Replacements in a minibinder against a MazG-like protein

The surface that the binder covers is a mostly helical stretch of an NTP pyrophosphohydrolase MazG-like domain-containing protein from Flavobacteriales. It runs from a histidine and several hydrophobic side chains, past glycines and glutamates, to a leucine and neighboring lysines. The binder is a 79-residue minibinder that meets this surface chiefly with its first and third helices.

Target sequence: MDKLISNVKTWASDKNLLKEENIHAQMLKVLEEVGETAGAILKKKDQEIIDGLGDSFVTLIILCYQLNLEPKDCLQKAWNEIKNRKGKTVNGTFIREE

Starting binder sequence: SEEDARRRRILADTLLSIFYRGIPILVSMSKGDPAYIAALEAEAFAEADRVGQAILEGDEDGYDRAFERFIRTLRRILQ

Predicted starting complex, target first:
């Protein structure tokens, strides 16, 4: 995982994508990739689902670096918040217990 | 099938939650004429609703048309 994230950062840097001015376009790209993935799920096209999920990860990684954030730190923070969260899954949605 | 309909409902709800939250964010970043941007925002919400409806109905072609228009509208908001 760390090597892949580093490769994406280097690729994006080489393409001049890591500039803060690109945040708005990158946010639109996030919506685009999520919608393409949802379309692949609706159509049950397995390879397109894999491609869409991968593209979504790449897009979010780039957005993190545009905001001067480490993707691993963002993920670590989210994990710290959920790792002790109690609840159960109802109809595919995790419902928190108070 | 009932299972397939349930899966489409979950997909639609999840996707629309994302799209509904994304539209105001992009609008807040726009620099265009406020009346024009407001019209584009209304169009974006309408297209998002059509995307969700196409998912619920299992309408793959309707999904593609609505999603394409949705993204195109968002691009106009950012120009």
């Amino acid at each position: 995982m760390d090597k892949l994230i580093s490769n994406v950062k280097t690729w994006a840097s080489d393409k001049n994508l890591l500039k803060e001015e690109n945040i708005h376009a990158q946010m639109l790209k996030v919506l685009e990739e999520v919608g393409e993935t949802a379309g692949a799920i609706l159509k049950k096209k397995d390879q397109e689902i894999i491609d869409g999920l991968g593209d979504s990860f790449v897009t979010l990684i780039i957005l993190c670096y545009q905001l001067n954030l480490e993707p691993k730190d963002c993920l670590q923070k989210a994990w710290n918040e959920i790792k002790n969260r109690k609840g159960k899954t109802v109809n595919g949605t995790f419902i928190r217990e108070e | 099938s009932e299972e397939d309909a349930r899966r489409r409902r979950i997909l639609a709800d999840t996707l629309l939650s994302i799209f509904y939250r994304g539209i105001p964010i992009l609008v807040s970043m726009s620099k265009g004429d406020p009346a024009y941007i407001a019209a584009l925002e209304a169009e974006a919400f309408a297209e998002a609703d059509r995307v969700g409806q196409a998912i619920l109905e299992g309408d793959e072609d309707g999904y593609d048309r609505a999603f394409e228009r949705f993204i195109r509208t968002l691009r106009r908001i950012l120009q």

All structures and binding outcomes described here are computed predictions rather than measurements. Each mutant is made from the parent sequence, meaning the best design so far, and is compared with it. Replacements are always in the binder.

Mutant 1. When I18V and Y63D are applied together, binding to the target is predicted to weaken greatly. In the parent, I18 on the first helix only grazes target L31 and V34. Binder Y63, on the third helix, lies against target G39 and L42 and hydrogen bonds to the backbone of G35. The mutant cannot be placed reliably on the target. Trading a broad aromatic ring for a short, charged side chain is a plausible cause, but the two replacements are not tested separately. Neither is kept.

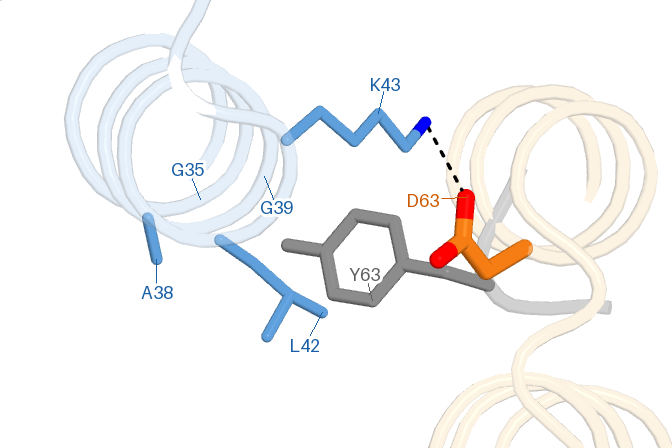
Y63D beside target G35, A38, G39, L42 and K43, with the old side chain in gray, the new one in orange and target residues in blue. Throughout, dashed lines are the polar contacts of just the one model drawn; the text goes by what most predictions agree on, which may be fewer bonds.

Mutant 2. Predicted affinity for the F19W variant goes up. F19, on the binder's first helix, scarcely reaches target L31 and G35. Tryptophan rests against both and hydrogen bonds to the backbone of L31. Its larger ring probably fills the space over the glycine, and its NH supplies a donor that phenylalanine lacks. Elsewhere, binder L26 gains contact with target L28 and L31, and binder Y63 adds a hydrogen bond to the backbone of target G39. F19W enters the parent sequence.

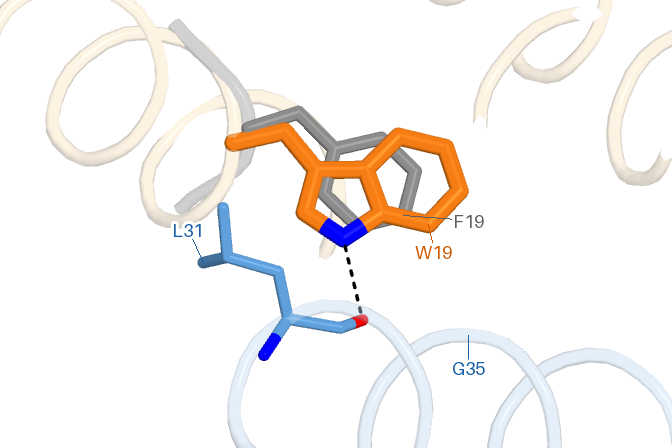
F19W with target L31 and G35.

Mutant 3. The predicted effect of L15F on binding is strongly negative. L15, on the binder's first helix, nestles against target V34 and A38, whereas the phenylalanine mutant yields no trustworthy bound structure. Both side chains are hydrophobic, so the difficulty is probably shape: a rigid ring may not fit the space that leucine occupies. The parent keeps L15.

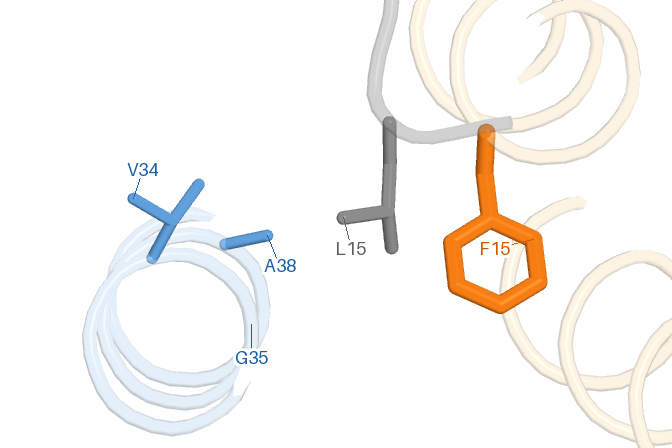
L15F with target V34, G35 and A38.

Mutant 4. The binder with G22S and L74F is expected to bind far less avidly than the parent sequence. G22 on its first helix originally brushes target L31, while L74 on its third lies against target L28 and L31. Both replacements add bulk near the same target leucine, which suggests crowding. The mutant's placement is too uncertain to show this, and the loss cannot be assigned to either change. Both are dropped.

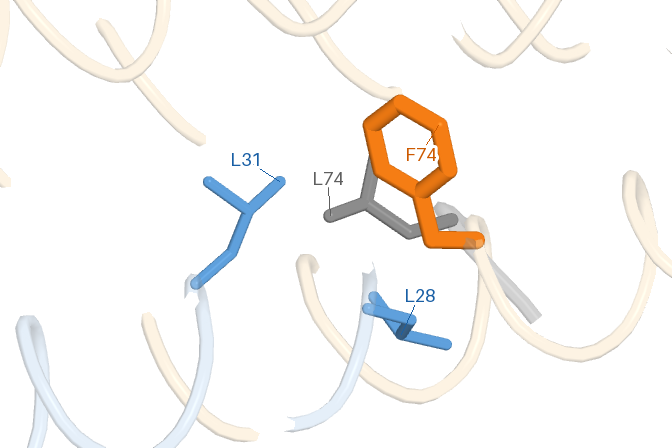
L74F with target L28 and L31.

Mutant 5. When D4E is applied, modelled binding persists about unchanged. D4, near the start of the binder's first helix, forms a salt bridge with target K44, and glutamate does the same. The charge is preserved, and a flexible lysine can presumably adjust to a slightly longer partner. D4 stays.

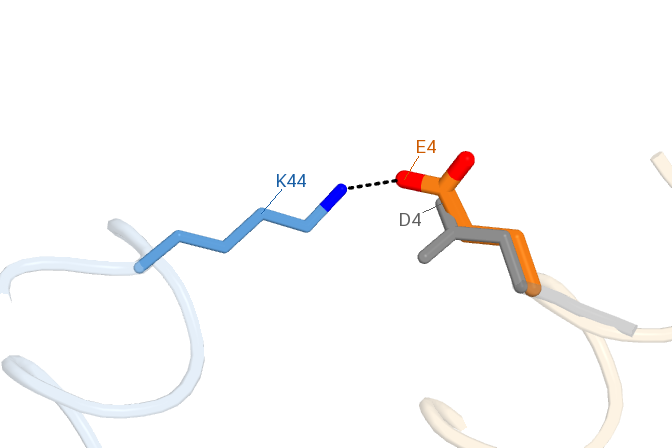
D4E with target K44.

Mutant 6. Predicted affinity for the M29K variant rises. Methionine, late in the binder's first helix, leans on target H24, and lysine maintains that contact, as its long hydrocarbon stem allows. The only other difference is that binder L26 loses its contact with target L31, so the contacts do not explain the gain. M29K joins F19W in the parent sequence.

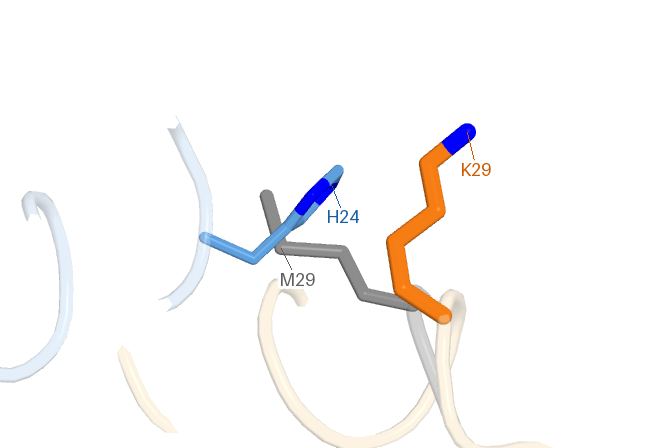
M29K with target H24.

Mutant 7. The computed effect of D4E, now made in the parent carrying K29, is essentially neutral. In this background, both aspartate and glutamate make only glancing contact with target K44. The mutant also loses the contact between binder R8 and target L42, at no evident cost. A salt bridge that comes and goes between closely related models is probably a minor contributor. The parent again keeps D4.

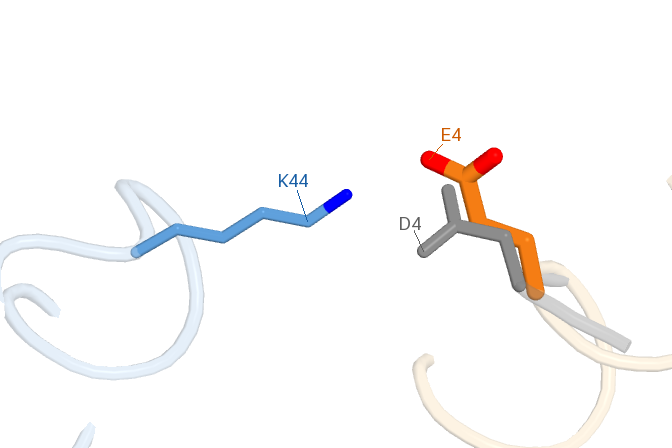
D4E beside target K44.

Mutant 8. The binder with G22M and R75H is predicted to bind much less avidly than the parent sequence. Binder G22 sits just within reach of target L31, and R75, on the third helix, forms a salt bridge with target E32. No dependable complex emerges for the mutant. Methionine may crowd the leucine, and histidine, being shorter than arginine and mostly uncharged, is a poorer partner for glutamate. Either or both could be responsible, and neither is retained.

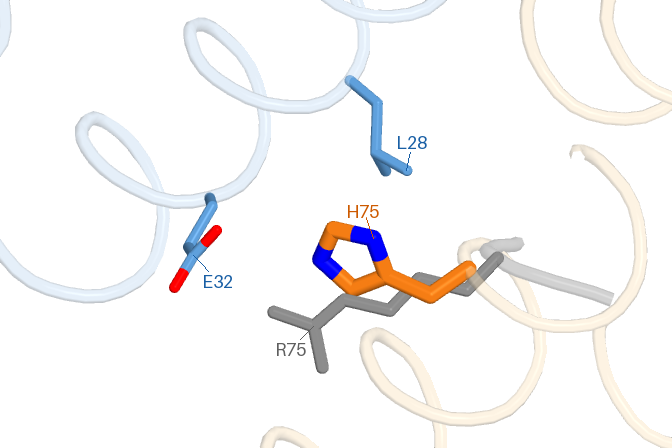
R75H with target L28 and E32.

Mutant 9. When K29M and L78E are applied together, binding is predicted to strengthen. The restored methionine touches target I23 as well as H24. On the binder's third helix, E78 keeps leucine's contacts with target H24 and L28 and also reaches A25. Binder L26 gains contact and a backbone hydrogen bond with target H24, and binder R75 settles against target L28. Both replacements are carried forward. The new parent differs from mutant 2 only by L78E and is predicted to outperform it, so glutamate appears useful in its own right, perhaps through its longer reach. Whether restoring methionine helps remains unknown.

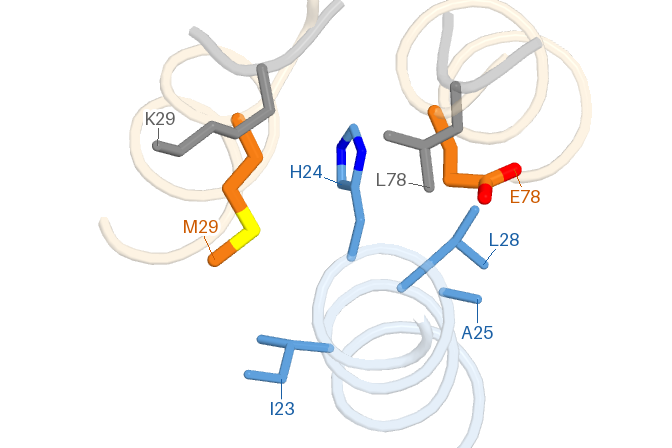
L78E and K29M with target I23, H24, A25 and L28.

Mutant 10. Predicted affinity for the R6T variant stays about the same. R6, early in the binder's first helix, skims N91 in a target loop, while the shorter threonine has no consistent contact with the target. This peripheral touch seems to contribute little, and the parent sequence is unchanged.

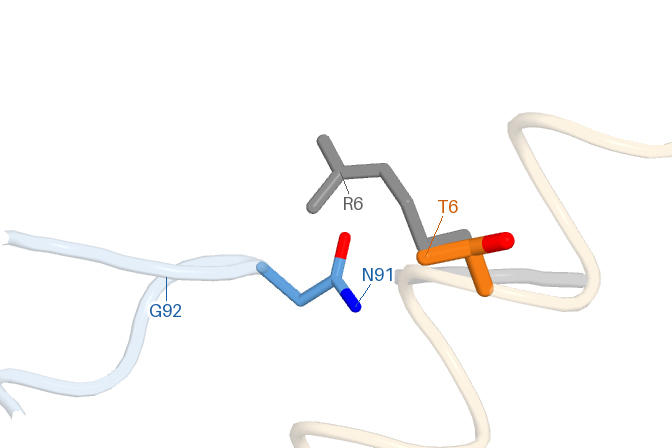
R6T with target N91 and G92.

Mutant 11. The modelled effect of F67M on binding is negative. F67, on the binder's third helix, spreads across target E32, G35 and E36. Methionine still meets E32 and G35 but loses E36. A flat ring probably covers the glycine and the flanking glutamate stems better than a narrow, flexible chain can. F67 is retained.

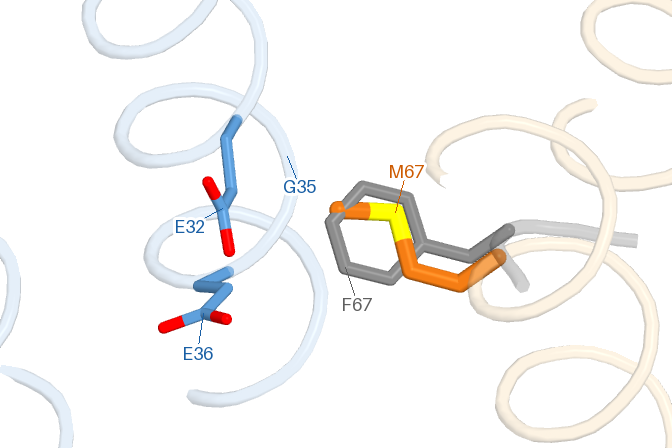
F67M with target E32, G35 and E36.

Mutant 12. The binder with I25V is expected to bind about as avidly as the parent sequence. I25, on its first helix, rests against target M27, which the smaller valine hardly reaches. Meanwhile, binder L26 gives up its packing against target H24 and gains contact with L31. These shifts may offset one another, or each may matter little. I25 stays.

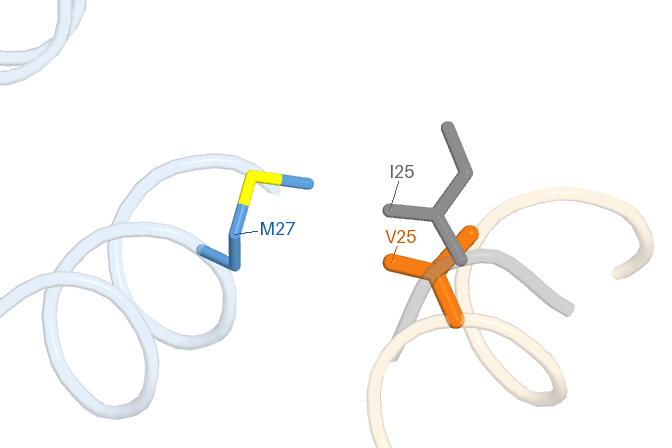
I25V with target M27.

Mutant 13. When I25M is applied, predicted binding remains much as it was. Although methionine is longer than isoleucine, it too makes only faint contact with target M27. Two differently shaped side chains thus loosen this contact without a clear penalty, suggesting that it carries little of the interface. The replacement is not adopted.

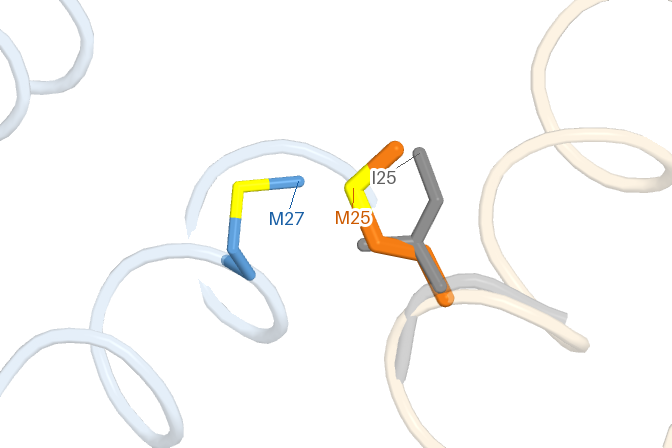
I25M with target M27.

Mutant 14. Predicted affinity for the L74A variant holds roughly steady. Binder L74 lies against target L28 and L31, whereas alanine only grazes L28. Trimming a side chain to alanine reveals what its outer atoms contribute, and here that appears to be little, despite their place in the interface. The parent keeps L74.

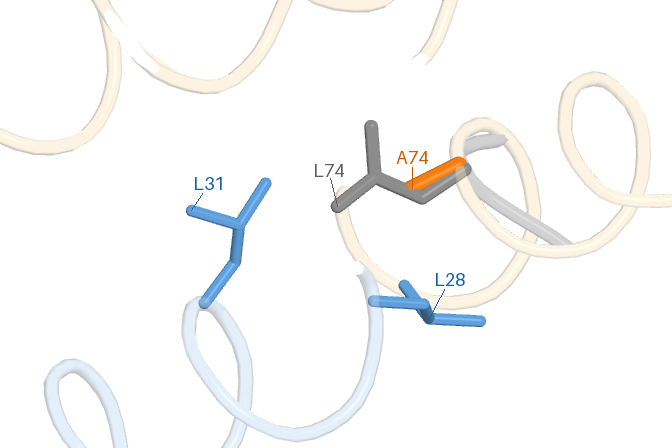
L74A with target L28 and L31.

Mutant 15. The predicted effect of L74M on binding is negative. Methionine keeps contact with target L28 but loses L31. Alanine also loses L31, so that alone is an unlikely explanation. This time, however, binder I25, M29 and E60 also lose their respective contacts with target M27, I23 and L42. The longer side chain may nudge the whole binder out of its close fit. L74 remains.

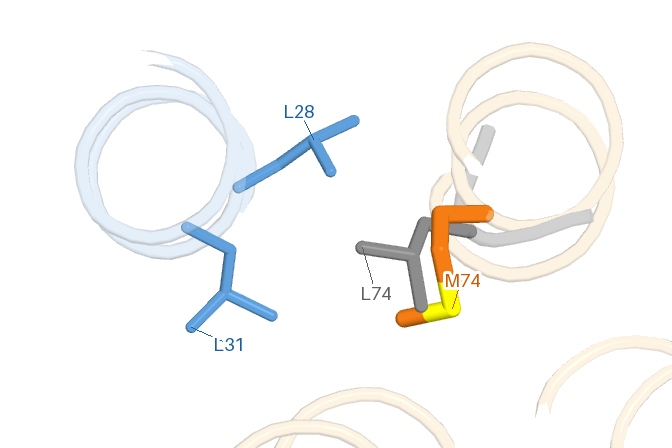
L74M with target L28 and L31.

Mutant 16. The binder with G22I is expected to bind far less avidly than the parent sequence. Glycine makes only slight contact with target L31, yet with isoleucine no reliable bound arrangement is found. Glycine probably allows a close approach that a branched side chain obstructs, although an effect on the binder's own fold is also possible. This fits the large predicted losses in the mutants containing G22S and G22M, without clearing their accompanying replacements. G22 stays.

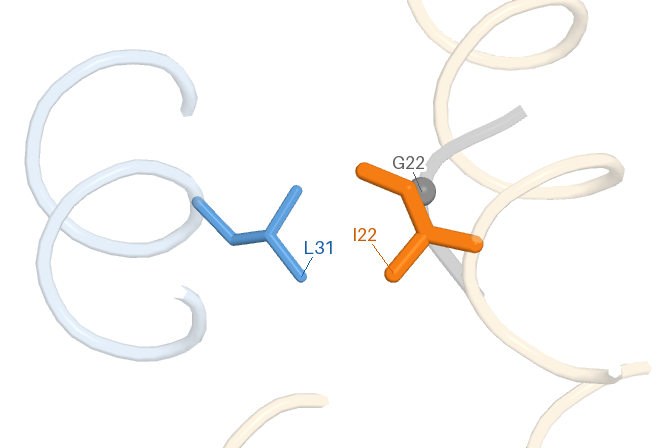
G22I with target L31.

Mutant 17. When E78D is applied, the hold on the target is predicted to weaken. Aspartate keeps contact with target H24 and L28 and even hydrogen bonds to H24, but no longer reaches A25. Binder L26 gains contact with target L31, while binder M29 loses target I23 and binder R75 loses target L28. Since the charge is unchanged, reach probably matters: neither aspartate nor the original leucine extends as far as glutamate. E78 is kept.

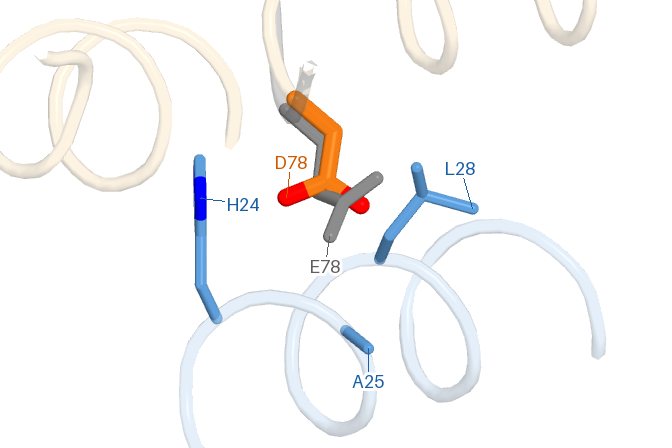
E78D with target H24, A25 and L28.

The best design overall is mutant 9, which differs from the start by F19W and L78E, with position 29 back at methionine. Its interface is modelled with confidence, and its predicted binding is far better than that of the starting design.

Final binder sequence: SEEDARRRRILADTLLSIWYRGIPILVSMSKGDPAYIAALEAEAFAEADRVGQAILEGDEDGYDRAFERFIRTLRRIEQ

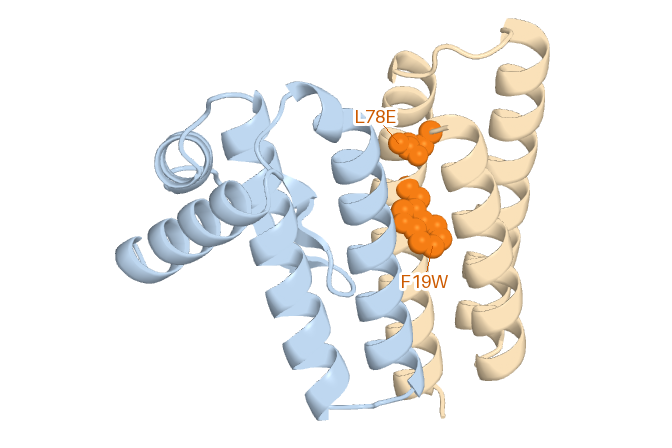
The final complex, with the target in pale blue, the binder in pale orange and the side chains introduced by F19W and L78E as orange spheres.

Against this target, the predictions favor broad aromatic side chains over the helix surface left open by target G35 and G39. Binder W19 and Y63 combine that coverage with hydrogen bonds to the target backbone, and phenylalanine serves better than methionine at position 67. Nearby, the models prefer leucine at binder position 15 and glycine at 22. Beside target H24, A25 and L28, they favor glutamate at binder position 78 over leucine or aspartate.

Around this center, the modelled interface includes hydrophobic contacts from binder L11, L26 and I55, and salt bridges from binder D64 to target K43 and from binder R75 to target E32, though none of these residues is tested alone. Binder positions 4, 6 and 25 tolerate the replacements tried, and position 74 accepts leucine or alanine. Lysine at 29 improves predicted binding alongside L78 but is untested with E78.

The predictions argue against added bulk at binder positions 15 and 22, methionine at 67 or 74, and a shorter acid at 78. On the weaker evidence of paired replacements, they also favor keeping the tyrosine at 63 and the arginine at 75, and avoiding phenylalanine at 74.